Designing a minibinder for a FabA-like domain protein

The target is a FabA-like domain protein from Bacteroidales.

Target sequence: MELKNNLYTIVSKEGVGLMVSYTIKLIPSCAIYQAHFPGEPITPGVCIVQMAKELIEELLTEQTAVAHHLEITKVKNVKFLSIISPKEHQQITYQIKKLEQSEAEKTIEAQVVVLSEEKPMAKISLIMHVG

Starting binder sequence: MILDFFIKVLYIVYKKTNIKFDYSEPNSENFEKFIELYIKILKDNNPELYEEFVKLIKENPELLEIFFLLFSGGDVDDVDLPKFKFKR

A model of the two together, with the target as the first chain:
């Protein structure tokens, strides 16, 4: 299930190569927010992690002109530092801090910081399989 | 994909409930209430997906707590996710 254009849209991308930050806009009318929770929309943690994967897929697809699909095989660490609500955080930034490929293992290790106006909202460290 | 499957489960449960959990902190009482409610709603509204979820958790019991932590915003550390293909 793809969250892009359902839960969020990409507003901008800054940086070059793999040193990239994506600014995204959250979609308050998404069914997830209507259900989680009525009157108090909160971004589920699983969605916060999934958006990181989707943005890395976007980056790799843009750089290679070949569609990329990644599978998260390990959560090395995820910390949810503050609640992300589309009411208070209409735009958030996914800052890619590390993106390392292993051709031998067909894996990507990624570290991402999620920001709202320079405040860290989440920190995500993942290992993904390249399909 | 495990996270895609978890998101699908959340969509089904969220669409069928207006119940708010106490969101402020994950704890064992909230975990038990969450699981009981989610399992019931999933079973009642999509028994095929419920059977797949139960099978996954029986084979990987640790994933139930991970599912709750990812839902509730709890910290997750050093967790392997098995390869998983669910029925469309």
């Amino acid at each position: 299930m793809e969250l892009k254009n359902n839960l969020y849209t990409i507003v901008s991308k800054e940086g070059v190569g793999l040193m990239v930050s994506y600014t995204i806009k959250l979609i308050p009318s998404c069914a997830i927010y209507q259900a989680h929770f009525p009157g108090e929309p909160i971004t589920p943690g699983v969605c916060i992690v999934q958006m990181a994967k989707e943005l890395i897929e976007e980056l790799l697809t843009e750089q290679t002109a070949v569609a990329h699909h990644l599978e998260i095989t390990k959560v090395k660490n995820v910390k949810f530092l503050s609640i992300i609500s589309p009411k208070e955080h209409q735009q958030i930034t996914y800052q890619i801090k590390k993106l390392e490929q292993s051709e031998a293992e067909k894996t990507i290790e990624a570290q991402v910081v999620v920001l709202s106006e320079e405040k860290p909202m989440a920190k995500i460290s993942l290992i993904m399989h390249v399909g | 994909m495990i996270l895609d499957f978890f998101i699908k489960v959340l969509y089904i449960v969220y669409k069928k409930t207006n119940i708010k959990f106490d969101y402020s902190e994950p704890n064992s009482e909230n975990f038990e209430k969450f699981i009981e409610l989610y399992i019931k709603i999933l079973k009642d509204n999509n028994p095929e997906l419920y059977e797949e979820f139960v099978k996954l958790i029986k084979e990987n019991p640790e994933l139930l707590e991970i599912f709750f932590l990812l839902f509730s915003g709890g910290d997750v550390d050093d967790v392997d996710l098995p390869k998983f293909k669910f029925k469309r």

All structures and outcomes here are computed predictions, judged at the binding interface, and none is a measurement.

The first step mutates the binder with Y14N, D75L and F84K. Y14, in the first helix, packs against target I32, A35 and H36 and hydrogen-bonds to H36. In the loops, D75 forms a salt bridge with target K79, and F84 grazes target E71. The combination is predicted to be harmful, so the starting design remains the reference, the best design so far. The variant has no reliable pose, which leaves the cause open.

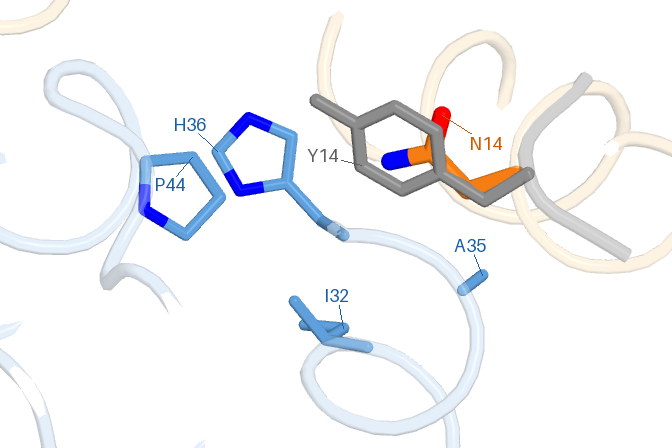
Y14N near target I32, A35 and H36, with the variant laid onto the earlier pose, the old side chain gray, the new one orange and target residues blue. Only one of the repeated predictions is pictured each time, with dashes for its possible hydrogen bonds; the text counts only contacts that most of the models share.

Next, I7V shortens a first-helix residue lying against target L3, V46 and Q50. It is predicted to be harmless, and the reference stays. Valine still reaches target V46 and Q50, so the extra methyl group seems dispensable.

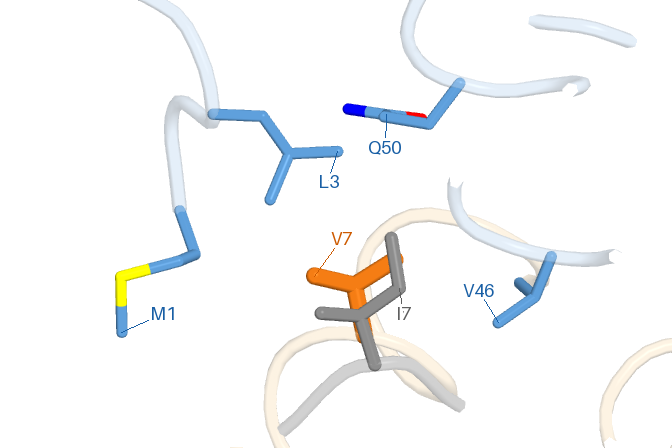
I7V with target M1, L3, V46 and Q50.

M1Y, L10K and V76F come together. Binder M1 rests on target E71, L10 brushes target V46, and V76, in the binder's strand, packs on target V75 and pairs its backbone with target V78. Computed binding goes down sharply, and the mutations are dropped. No dependable pose emerges, though a charge near target V46 or crowding at the strand could be responsible.

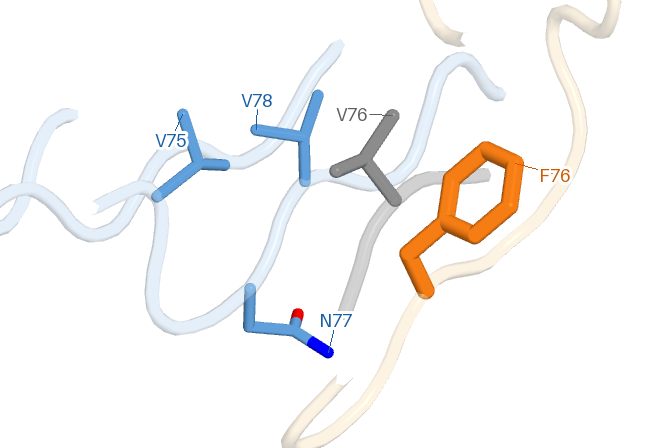
V76F with target V75, N77 and V78.

The next step combines K15G, Y23L, D75Y and D78E. K15 has no stable target contact, and loop residue Y23 lies on target F37 and I42. D75 and D78 form salt bridges with target K79 and K74, respectively. The variant is predicted to bind worse and is set aside. Its pose is uncertain, but glycine might destabilize the first helix.

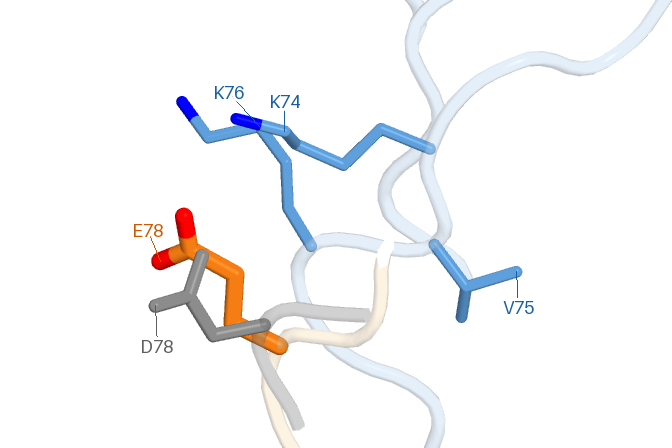
D78E with target K74, V75 and K76.

D4Y, F6Y and Y11R alter the first helix, and F71L the fourth. D4 hydrogen-bonds to target Q50, F6 skims target V46, Y11 covers target M1 and I32, and F71 meets target H36. The set is expected to reduce affinity and is not kept. Without a trustworthy pose, no single mutation can be blamed.

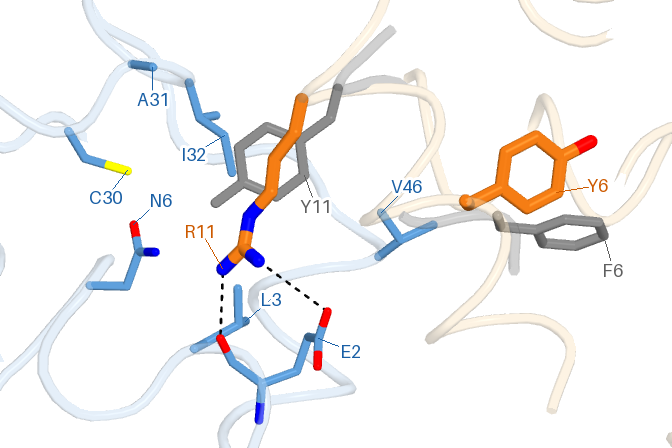
Y11R and F6Y with target residues including L3, I32 and V46.

Now come F6L, N18S, Y23L and D77E. F6 and N18 lightly touch target V46 and P38, respectively, Y23 packs on target F37 and I42, and D77 hydrogen-bonds to target N77. Computed binding hardly moves, so the reference holds. L23 loses its contacts and E77 its hydrogen bond, while binder L10 and Y11 gain packing. The lost contacts may be minor, or the gains may offset them.

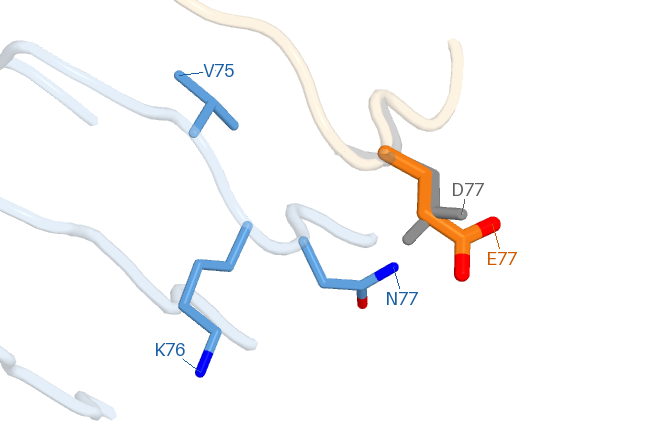
D77E with target V75, K76 and N77.

L3Y, I7H, Y11V and L81I all change hydrophobic contacts. Binder L3 sits against target V46, V49 and I72, I7 against target L3, V46 and Q50, Y11 against target I32, and L81 against target I72 and T73. The step is predicted to impair binding severely and is discarded. There is no credible pose, but burying polar groups at positions 3 and 7 could be costly.

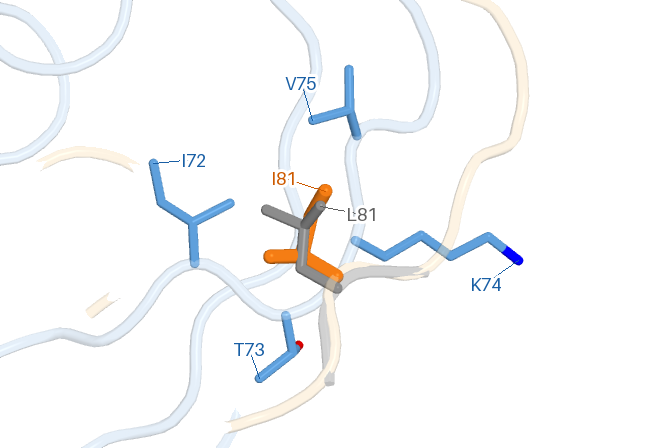
L81I with target I72, T73, K74 and V75.

The following step makes L3M, D4F, D77H and V79F. Binder L3 occupies the patch around target V49, D4 and D77 hydrogen-bond to target Q50 and N77, respectively, and V79 pairs its backbone with target V75. The mutations are predicted to be harmless overall, and the reference is unchanged. M3 touches its patch only loosely, while F4 gains packing on target M1, E2 and Q50, perhaps compensating. F79 keeps the backbone pairing.

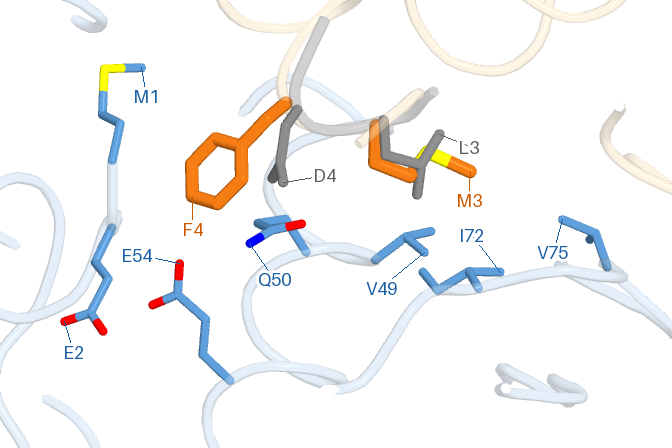
D4F and L3M with target residues including M1, Q50 and I72.

L3F alone replaces the binder leucine facing target V46, V49 and I72. It is predicted to improve binding and becomes the reference. Phenylalanine keeps those contacts and also reaches target V75. A large, rigid, nonpolar ring probably fills this hydrophobic patch more completely.

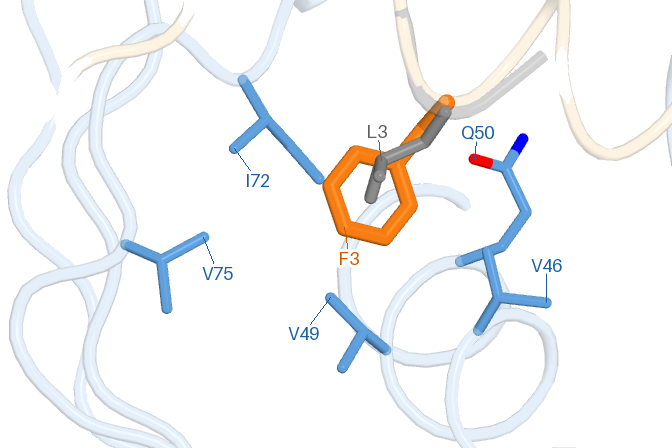
L3F with target V46, V49, Q50, I72 and V75.

Y14S removes the ring that packs on target I32, A35 and H36. Computed binding goes up substantially, and the mutation is carried forward. Serine lies against target A31 and I32, binder I19 gains packing on target F37, and binder Y38 hydrogen-bonds to target H36. A small residue plausibly lets the surrounding structure settle closer. Asparagine here came with other mutations, so it was no clean test of size.

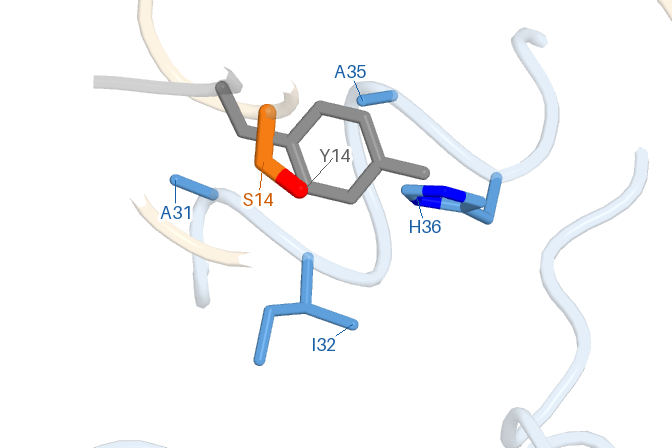
Y14S with target A31, I32, A35 and H36.

G73M, D78M, V79L and D80W change the strand and the loop before it. G73 grazes target F80, D78 and D80 form salt bridges with target K74, and V79 pairs with target V75. The variant is predicted to bind worse and is dropped. Strand pairing survives, but both salt bridges vanish, as does that between binder D75 and target K79. Nonpolar packing may be a poor substitute beside these lysines.

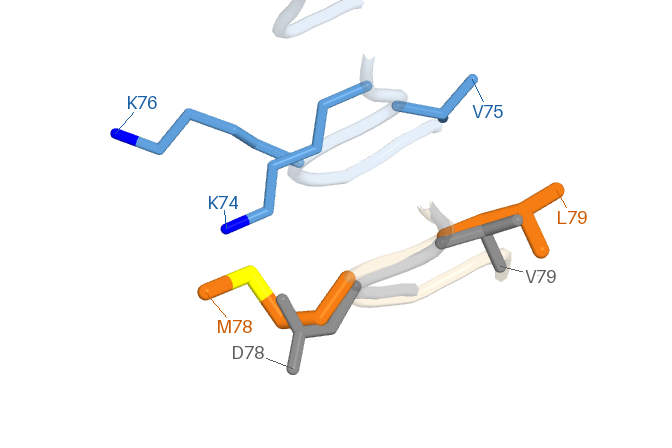
D78M and V79L with target K74, V75 and K76.

Next are M1L, F21W, D75S and D77L. Binder M1 makes a backbone hydrogen bond with target E71, loop residue F21 rests on target F37, and D75 and D77 make polar contacts with target K79 and N77. Together they are expected to reduce affinity, and the reference stays. W21 gains contacts with target A35 and P38, but binder N18 and I19 lose packing, and polar contacts disappear along the strand. Either loss could contribute.

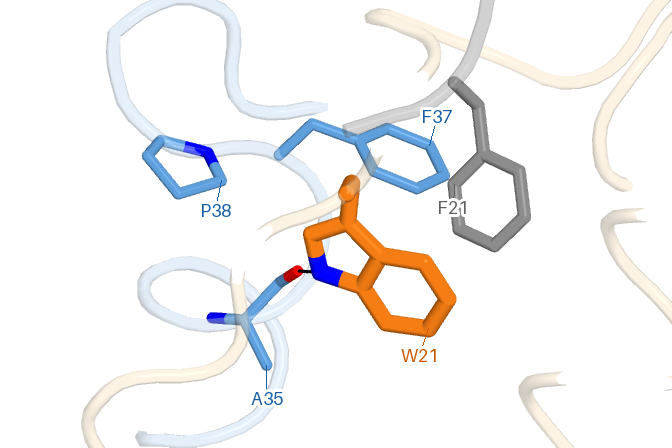
F21W with target A35, F37 and P38, the old binder laid onto the new pose.

F71A trims a fourth-helix ring packed against target H36 and P44. It is predicted to be harmful and is not retained. Alanine only skims target P44, G45 and V46, and binder I19 loses its packing on target F37. The ring probably fills space and supports neighboring contacts.

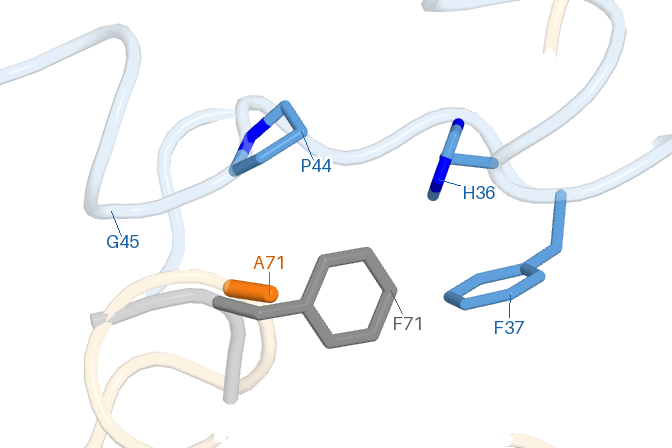
F71A with target H36, F37, P44 and G45.

I19F, Y23M and L70Y follow. I19 lies on target H36 and F37, and Y23 on target F37. L70, in the fourth helix, packs on target V46 and makes backbone hydrogen bonds with target G45 and V46. Computed binding goes down, and the reference holds. Y70 moves to target F37 while binder I66 and F67 take over at target V46, suggesting that the helix slips by about a turn.

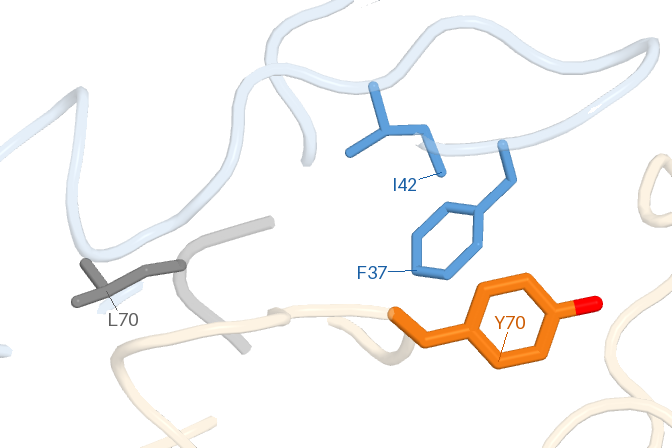
L70Y with target F37 and I42, the old binder laid onto the new pose.

L10F enlarges a first-helix residue nestled against target I32 and P44. The mutation is predicted to be very harmful and is discarded. The ring touches target P44 and V46 but no longer packs on I32. The space probably fits leucine and is too tight for phenylalanine.

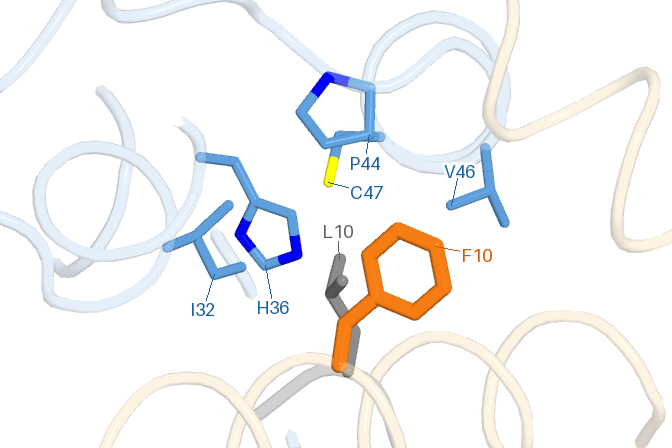
L10F with target I32, H36, P44, V46 and C47.

M1G, K20P and F21L all fall in loops. Binder M1 bonds through its backbone to target E71, K20 brushes target F37, and F21 packs against that same ring. The trio is expected to enhance affinity and becomes the reference. L21 keeps the packing, binder S24 replaces Y23 against target F37, and binder D4 hydrogen-bonds to target Q50. Proline may stiffen the loop, but the effects cannot be separated.

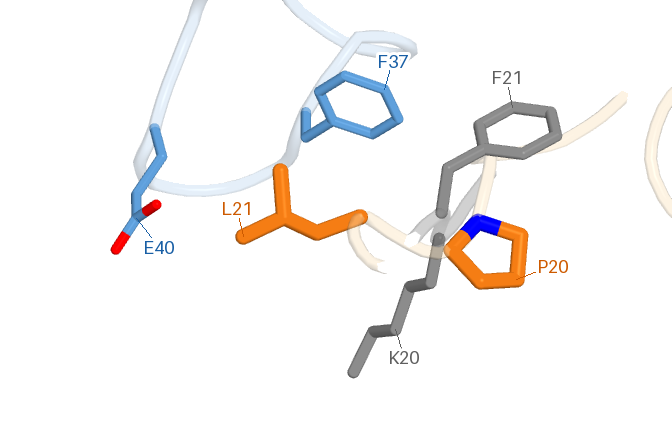
F21L and K20P with target F37 and E40.

D78N neutralizes a strand residue that forms a salt bridge with target K74 and pairs its backbone with target V75 and K76. Computed binding is essentially unchanged, and aspartate stays. Asparagine keeps the pairing and hydrogen-bonds to target K74, so a polar partner appears sufficient, at least with binder D80 still nearby.

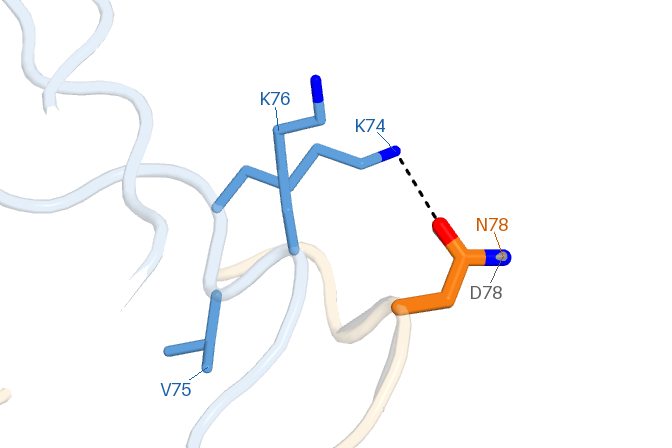
D78N with target K74, V75 and K76.

I7V and D77E return alongside I57A and L69M. I7 packs on target residues including L3, V46 and Q50, and D77 hydrogen-bonds to target N77. I57 and L69, in the third and fourth helices, have no lasting target contact. This design is predicted to bind better and becomes the reference. V7 keeps its main packing, E77 merely grazes the target strand, and A57 and M69 stay off the interface. The contacts do not explain the gain.

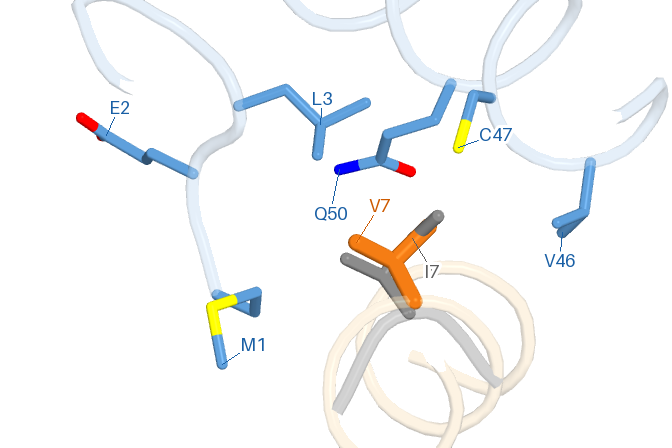
I7V with target residues including L3, V46 and Q50.

T17F, N18L, L70Y and G73I are then combined. T17 skims target A35, N18 packs on target P38, L70 sits against target G45, V46 and F80, and G73 grazes target F80. The step is predicted to impair binding greatly and is not kept. Y70 loses the packing and the backbone bond to target G45, and binder D75 loses its contacts too. Both variants carrying L70Y lose this site, suggesting that tyrosine fits poorly, though it is never tested alone.

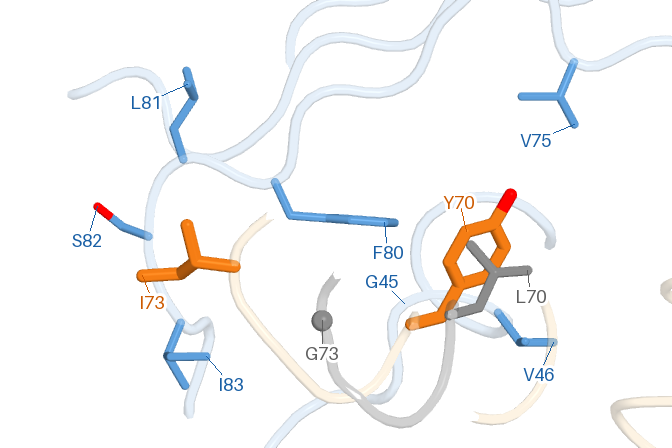
L70Y and G73I with target residues including G45, V46, F80 and L81.

The best design overall carries M1G, L3F, I7V, Y14S, K20P, F21L, I57A, L69M and D77E. It is predicted to bind far better than the start, with a confidently modelled interface.

Final binder sequence: GIFDFFVKVLYIVSKKTNIPLDYSEPNSENFEKFIELYIKILKDNNPELYEEFVKLAKENPELLEIFFMLFSGGDVEDVDLPKFKFKR

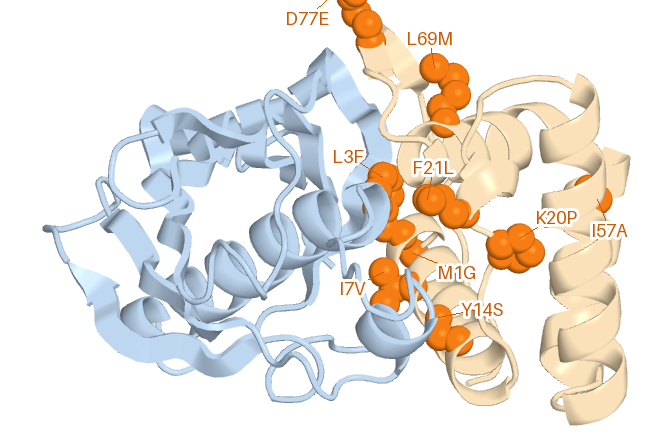
The final complex, with the target pale blue, the binder pale orange and side chains that differ from the start shown as orange spheres.

The predictions favor a binder whose first helix matches the target's hydrophobic surface in size. That means phenylalanine at position 3 against target V46, V49, I72 and V75, valine or isoleucine at 7, leucine at 10 against target I32 and P44, and a small serine at 14 beside target A31 and I32. In the fourth helix, they favor keeping L70 at target G45 and V46 and the ring of F71 against target H36, while binder I19 and L21 cover target F37.

They also favor keeping the binder's strand paired with target T73 through V78, with polar or acidic side chains at 78 and 80 facing target K74. The clearest things to avoid are phenylalanine at 10, a return to tyrosine at 14 and alanine at 71. Tyrosine at 70 and an entirely nonpolar face toward target K74 also look unfavorable, though that evidence comes only from combined mutations.